# Reshaping a nanobody against a YjgA family protein

The surface that this nanobody covered lay in the later part of its target, a ribosome-associated YjgA family protein from Gammaproteobacteria. It took in several helical stretches, a short loop and the end of the chain, and it mixed hydrophobic side chains with charged ones.

The target sequence was: MNLTKTNLTKVPLDDSLLEAVELAQRLQKEARRRQLQYIGKLLRGIDVEPIREALDKIENKHNQQQAILQKLEILRDELIEQGDTALTDLLNDYPAADRQQLRNLIRMAQKEKAQNKPLKAYREIYQVLKDLILSD

The starting nanobody was: QVQLQESGGGLVQSGGSLRLSCAASRNISNFFPIGWYRQAPGNQRELVASILTETRINYVDSVKGRFTISRDIAENTVYLQMNSLNPEDTAVYYCKGSLFSDSRKTTYWGKGTQVTVSS

The predicted pose of the binder on its target:
Amino acid sequence: MNLTKTNLTKVPLDDSLLEAVELAQRLQKEARRRQLQYIGKLLRGIDVEPIREALDKIENKHNQQQAILQKLEILRDELIEQGDTALTDLLNDYPAADRQQLRNLIRMAQKEKAQNKPLKAYREIYQVLKDLILSD
Amino acid sequence: QVQLQESGGGLVQSGGSLRLSCAASRNISNFFPIGWYRQAPGNQRELVASILTETRINYVDSVKGRFTISRDIAENTVYLQMNSLNPEDTAVYYCKGSLFSDSRKTTYWGKGTQVTVSS
């Protein structure tokens, strides 16, 4: 039931059902529980197959995005392991990337690992890659 | 044996158009990224256009508005539509794609296709 507003518009809900679902997402505790019971009653009176099909499509897109996130982990590990060589390869594909920022983060991550320190730069490289590749 | 095969190059007059094709021996949607690079004589190979995700495409500034990258998953092919060509676009154009398996990234290049733009 926890869908974004954009994904919710892709599910074929009539107006009454859409309002009921949106209200449930804003409610908490017992009020939410009662609203979910009401939604259950509404669903028993309609053909749910179009709704099921829409939810399956949303799940497939989510799985594709999760697979990309796993590839970002591989890219991060290559950057840390290979340094400037991997950074040059990355910049060939993503020329908008900030070479100096990434070079500094890579150096910090290598130092963190060698010194058994908290992996702050390691995690920051992942976020930089995610912003570079997945967002505008 | 992962292979990328370019086609569609040739000689065209300035202001003309060409459409390059890159046929892949693996499902084109599995490449992350996949795109086009070019190399003019005496220059380094440079990015032209790449598909990063289904919704994210990257172009070098010099081709924005003139070139369009697209893909056809059913035909396992990536296209580069090149419009308003000028002599500075003369180069060998390469298809490049990366696959991820066994916690490793492997990058593949095609053999290249020559594009020559006459004045």

Residues are numbered sequentially along each chain, without an antibody numbering scheme. All structures and changes in binding came from a computational model judging predicted interfaces, and nothing was measured. Each variant was built on, and compared with, the template, meaning the highest-ranked design at that point. Every edit was in the nanobody.

## S50R, K96N and K105Y

The first variant combined S50R, K96N and K105Y, and it ranked far lower than the starting template. In the binder's CDR3, Lys96 had formed a salt bridge with target Asp93, while Lys105 had paired with Glu78 and rested against Leu75. Binder Ser50, in CDR2, had only grazed Asp93.

The model could not place the variant reliably. Neutralizing both lysines was a plausible cause, though the bulky new arginine could also have interfered.

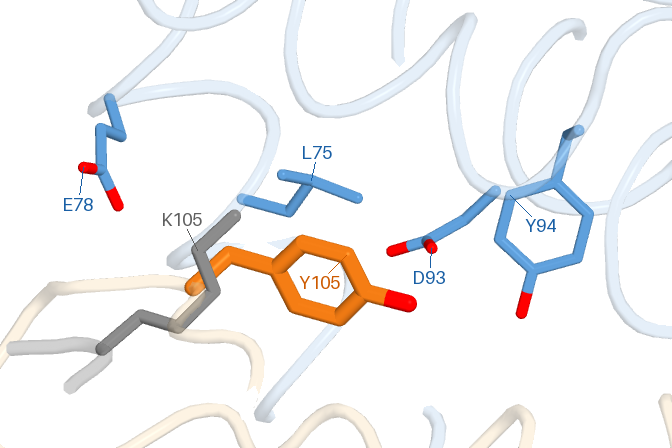
K105Y is shown near target Leu75, Glu78, Asp93 and Tyr94, with the old side chain gray, the new one orange and target residues blue. Throughout, dashed lines are the polar contacts of just the one model drawn; the description keeps to bonds found in a majority of the models.

## S50D, N58Y and F100T

With S50D, N58Y and F100T, the nanobody was far less likely to bind, by the model. Binder Phe100, in CDR3, had lain against target Lys71, Ile74 and Leu75, a patch that a small threonine would struggle to cover. Ser50 and Asn58 of CDR2 had both brushed target Asp93, so the new aspartate also risked charge repulsion. No dependable complex emerged to separate these explanations.

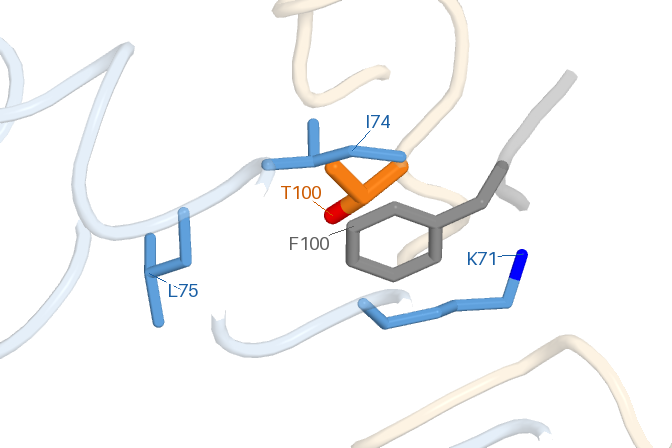
F100T is shown with target Lys71, Ile74 and Leu75.

## P33K and K105N

Pairing P33K with K105N gave a much lower rank and left the binding position unresolved. Binder Pro33 had sat against target Asp93. A lysine there might seem a natural partner for the acid, but it replaced a compact, rigid CDR1 residue with a long, flexible one. Asn105, meanwhile, lacked the charge and reach that Lys105 had offered Glu78 and Leu75.

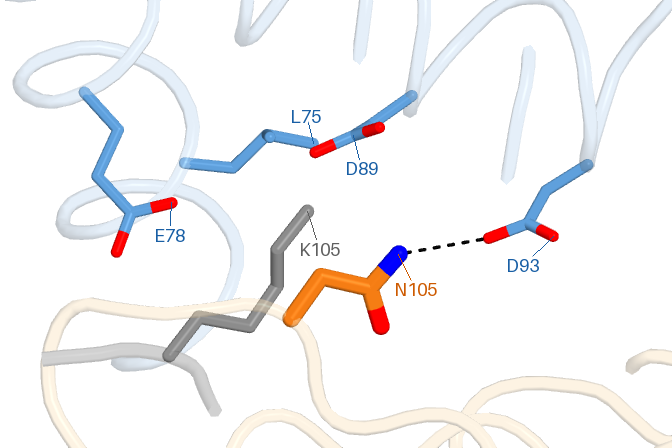
K105N is shown with target Leu75, Glu78, Asp89 and Asp93.

## K96Y and F100W

Next came K96Y and F100W, and this variant also ranked far below the template. Tyrosine could not reproduce the binder's salt bridge to target Asp93. Tryptophan kept position 100 aromatic, but may have been too large for the site beside Lys71, Ile74 and Leu75. With no trustworthy placement, either edit could have been responsible.

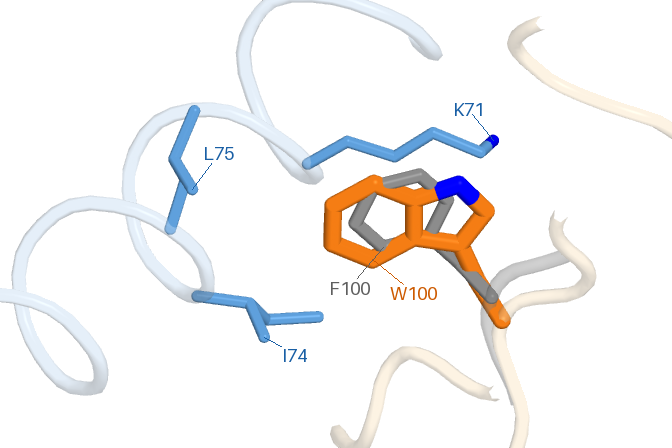
F100W is shown with target Lys71, Ile74 and Leu75.

## N58F, S101G and S103G

The variant carrying N58F, S101G and S103G ranked higher and became the template. Binder Asn58 had only skimmed target Asp93 and Pro95, whereas Phe58 settled against Pro95. Aromatic faces often sit well on proline rings, which offered one explanation.

In CDR3, position 101 stayed clear of the target and position 103 still just reached Ile74, though the glycines may have let the loop relax. Credit therefore belonged to the group. The gain came despite losing the salt bridge between binder Lys105 and target Glu78.

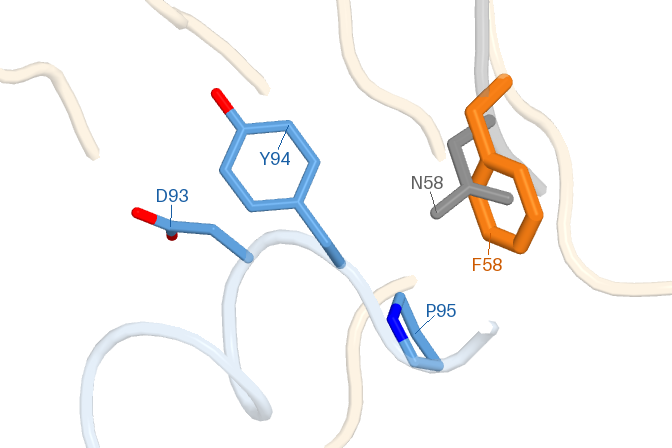
N58F is shown with target Asp93, Tyr94 and Pro95.

## R56Y and F100V

R56Y together with F100V made binding far less likely, by the model, and no credible arrangement was found. Binder Arg56, in CDR2, had hydrogen-bonded to the backbone of target Leu132, Ile133 and Ser135, while leaning on the last two. Tyrosine could hardly imitate that spread of hydrogen-bond donors. Valine also shortened the side chain facing the target's Lys71, Ile74 and Leu75.

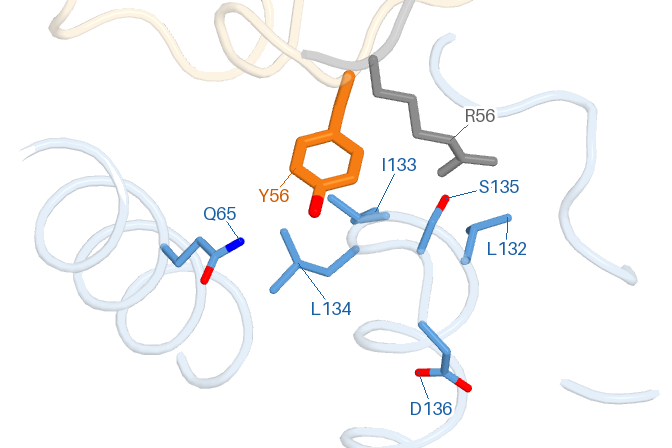
R56Y is shown with target Gln65 and the stretch from Leu132 to Asp136.

## R56Q and R104H

A variant with R56Q and R104H ranked lower than the template. Binder Gln56 kept a hydrogen bond to the backbone of target Ile133, but lost those to Leu132 and Ser135, along with the close packing. In CDR3, His104 grazed Ile74 and Glu78 much as Arg104 had. The contacts pointed toward position 56, although both edits removed positive charge.

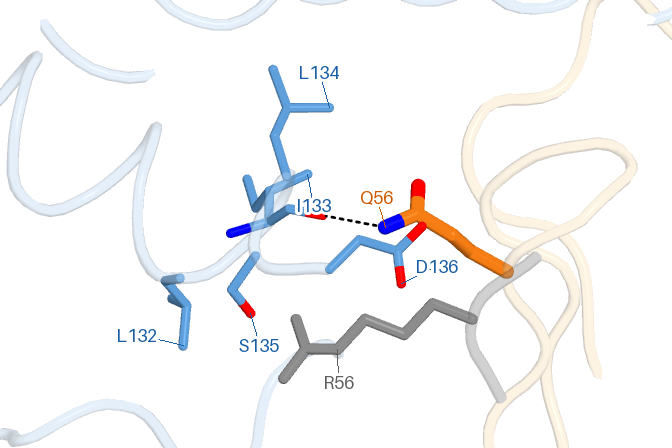
R56Q is shown with target Leu132 through Asp136.

## R56I

On its own, R56I lowered the rank. Binder Ile56 found a hydrophobic contact with target Leu134, but its side chain could make none of arginine's hydrogen bonds. Here the loss belonged to one edit. The end of a helix exposes backbone carbonyls, and these apparently suited a long, positively charged donor better than a hydrocarbon.

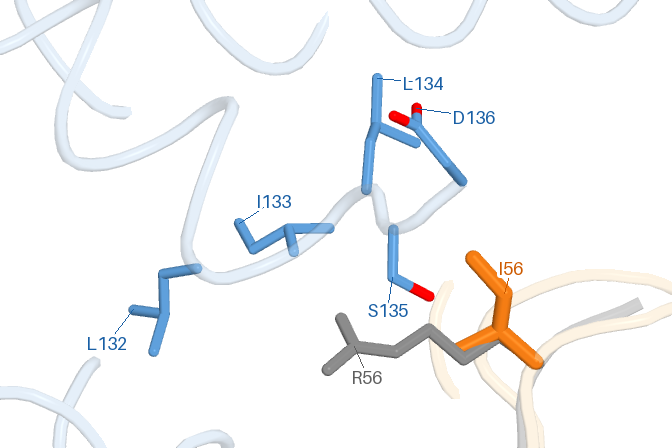
R56I is shown with target Leu132 through Asp136.

## T55S and R56I

When T55S accompanied R56I, the nanobody was again less likely to bind than the template, by the model. Neither threonine nor serine at binder position 55, in CDR2, engaged the target consistently. Ile56 now made only glancing contact with target Ile133, and the smaller neighbor did not make up for the missing backbone hydrogen bonds.

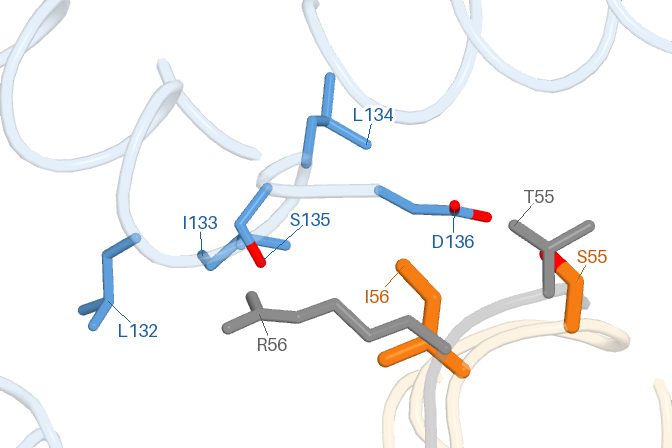
R56I and T55S are shown with target Leu132 through Asp136.

## F32I, K96P and S98V

The combination of F32I, K96P and S98V fell far down the ranking, with no reliable docking position. Binder Phe32, in CDR1, had rested on target Ile68, Lys71 and Ile133, and isoleucine changed that shape. Proline removed the charge pairing with Asp93 and may have distorted the base of CDR3. Valine added hydrophobic bulk where Ser98 had lightly met the same aspartate.

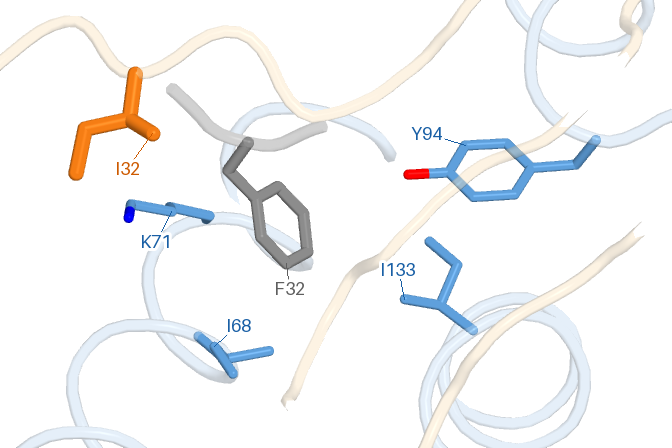
F32I is shown with target Ile68, Lys71, Tyr94 and Ile133, with the variant laid onto the template's pose.

## T53V, F100Q and R104K

T53V, F100Q and R104K produced a variant that ranked far lower. In the binder's CDR2, Val53 packed against target Ile68, Ile133 and Leu134, where threonine had only brushed the latter two. Gln100 still lay along Lys71 and Ile74 and gained a hydrogen bond to the Lys71 backbone, but it let go of Leu75. Lys104 remained peripheral.

Elsewhere, binder Phe32 lost Ile68 and Lys105 lost Leu75. The new contacts perhaps could not repay the loss of an aromatic ring over that helix.

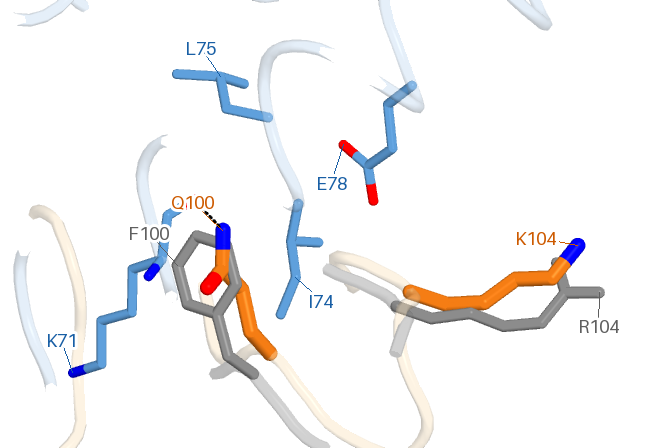
F100Q and R104K are shown with target Lys71, Ile74, Leu75 and Glu78.

## F32R, T53I and R56W

By the model, F32R, T53I and R56W left the nanobody far less likely to bind, and its placement was uncertain. Binder Arg32 brought positive charge to a largely hydrophobic site beside target Lys71. Ile53 added bulk near Ile133 and Leu134, and tryptophan displaced the arginine that had held the target's backbone. Any of these could have contributed.

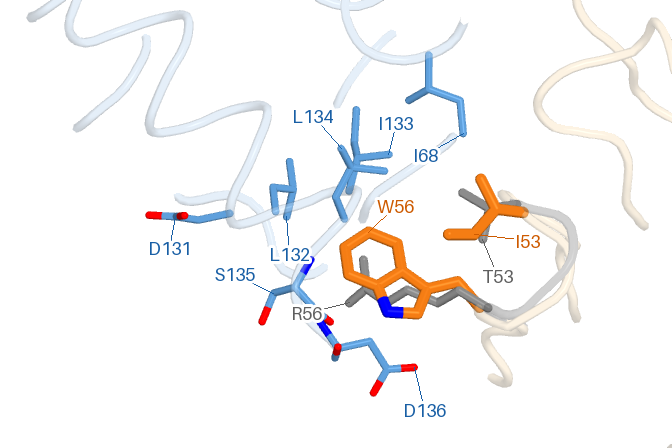
R56W and T53I are shown with target Ile68 and Asp131 through Asp136, with the variant laid onto the template's pose.

## N30D and F32L

Two CDR1 edits, N30D and F32L, raised the rank and were both carried into the template. Binder Asn30 had made no lasting contact, but Asp30 formed a hydrogen bond involving backbone with target Lys71. Its negative charge may also have suited that lysine. Leu32 kept Lys71 and Ile133 while giving up Ile68.

Binder Tyr37, in the framework, stopped packing against target Asn92, and Arg56 lost its hold on Ile133. The contacts alone thus did not fully explain the gain, and neither edit was tested alone.

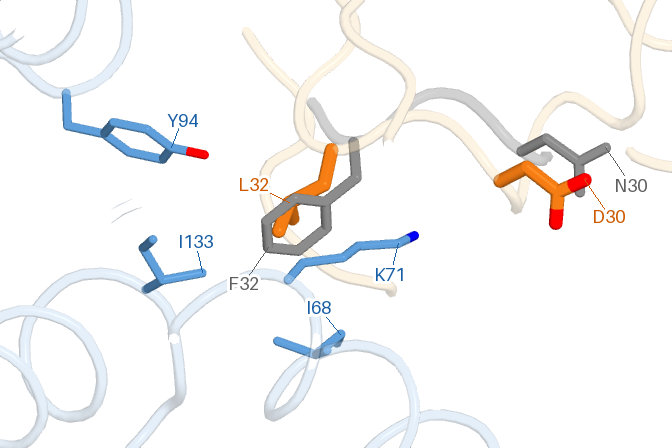
F32L and N30D are shown with target Ile68, Lys71, Tyr94 and Ile133.

## L52N

The single edit L52N made the nanobody more likely to bind, by the model, and this variant took over as the template. Binder Leu52, in CDR2, had simply rested against target Tyr94. Asn52 kept that contact, added a hydrogen bond to Tyr94 and also nestled against Ile133.

A short, neutral amide seemed to satisfy both the shape and the polarity of this site. The rank rose even though binder Pro33 lost contact with Tyr94, Phe100 left Leu75, and Tyr37 lost its hydrogen bond to the Asn92 backbone.

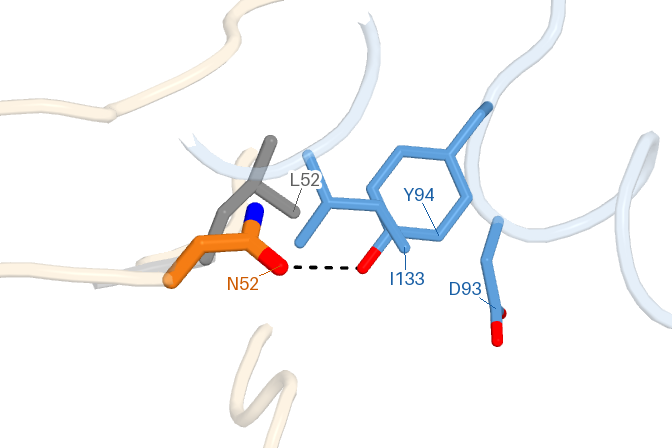
L52N is shown with target Asp93, Tyr94 and Ile133.

## D30Y, N52D and T55S

With D30Y, N52D and T55S, the variant ranked lower. All three binder positions disengaged: 30 from target Lys71, 52 from Tyr94 and Ile133, and 55 from Asp136, to which the template's threonine had hydrogen-bonded. Aspartate resembles asparagine in size, but its charge may have been unwelcome near target Asp93.

The nanobody also shifted, bringing its Phe31 onto target Ile68, Lys71 and Leu72. Meanwhile binder Leu32 lost Lys71, and hydrogen bonds from Arg56 to Leu132 and from Lys105 to Glu78 disappeared.

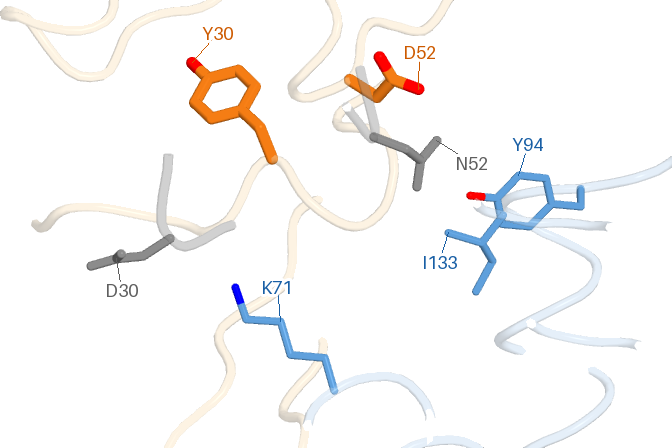
N52D and D30Y are shown with target Lys71, Tyr94 and Ile133.

## S29H, N52Q and T55L

S29H, N52Q and T55L together ranked far below the template. Binder Gln52 still touched target Tyr94 but lost the hydrogen bond and Ile133, suggesting that the longer amide fitted poorly. Leu55 gave up the hydrogen bond to Asp136 and only brushed Lys61. In CDR1, His29 grazed Gln64 where serine had grazed Lys71.

Binder Leu32 also lost Ile133. Restored contacts from Tyr37 to the Asn92 backbone and from Phe100 to Leu75 did not compensate.

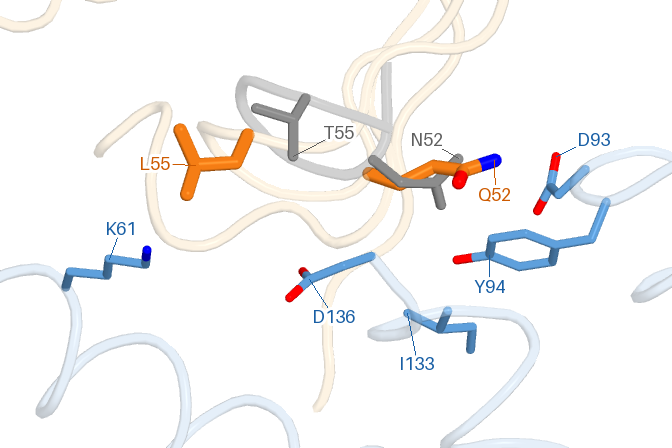
N52Q and T55L are shown with target Lys61, Asp93, Tyr94, Ile133 and Asp136.

## N52M, F58M and K105Y

The variant with N52M, F58M and K105Y was much less likely to bind, by the model, and could not be positioned with confidence. Met52 lacked the amide that had bonded to target Tyr94, and Met58 removed a binder ring that by now also lay against that tyrosine. Lys105's hydrogen bond with Glu78 had involved backbone, so the part played by K105Y was harder to infer.

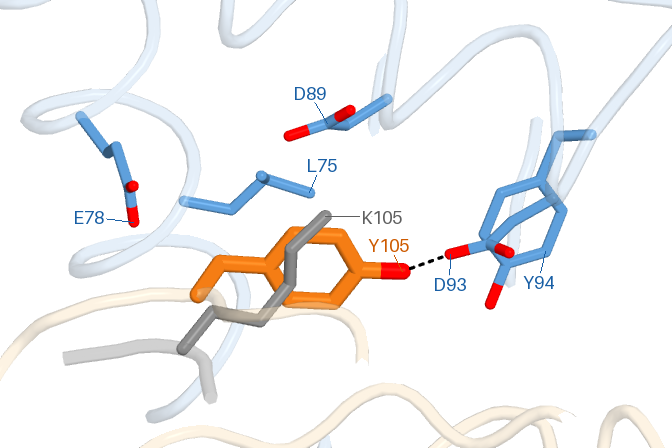
K105Y is shown with target Leu75, Glu78, Asp89, Asp93 and Tyr94.

## What the predictions favored

The best design carried N30D, F32L, L52N, N58F, S101G and S103G. It ranked far higher than the start, and its predicted interface was moderately confident.

Its sequence was: QVQLQESGGGLVQSGGSLRLSCAASRNISDFLPIGWYRQAPGNQRELVASINTETRIFYVDSVKGRFTISRDIAENTVYLQMNSLNPEDTAVYYCKGSLFGDGRKTTYWGKGTQVTVSS

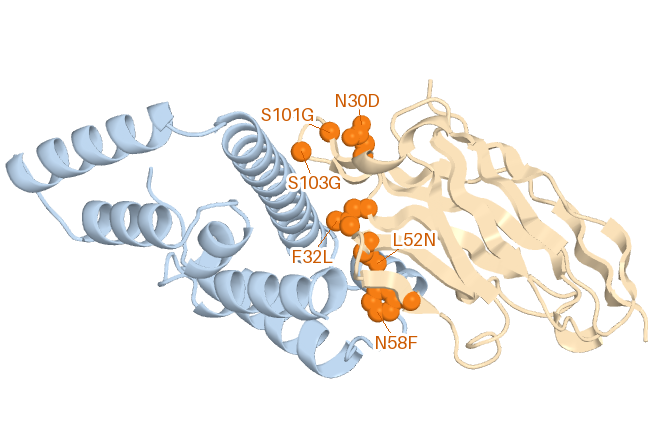
The whole final complex is shown with the target pale blue, the binder pale orange and the side chains that differ from the start as orange spheres.

The clearest preferences came from single edits. The predictions favored a short, neutral amide at binder position 52, against target Tyr94 and Ile133, and arginine at 56, donating hydrogen bonds to the backbone near the target's end.

Grouped edits gave softer support to lysine at binder position 96 opposite target Asp93, phenylalanine at 100 over Lys71 and Ile74, and phenylalanine at 58 by Tyr94 and Pro95. They also favored aspartate at 30 with leucine at 32, near Lys71, and glycines at 101 and 103. Binder Pro33 and Tyr37 at Asp93, Leu47 at Pro95, Thr55 at Asp136 and Lys105 at Glu78 completed the interface.

The predictions argued against replacing binder Arg56, Lys96 or Phe100, against charging or lengthening Asn52, and against trading the hydrogen bonds at the target's end for hydrophobic bulk.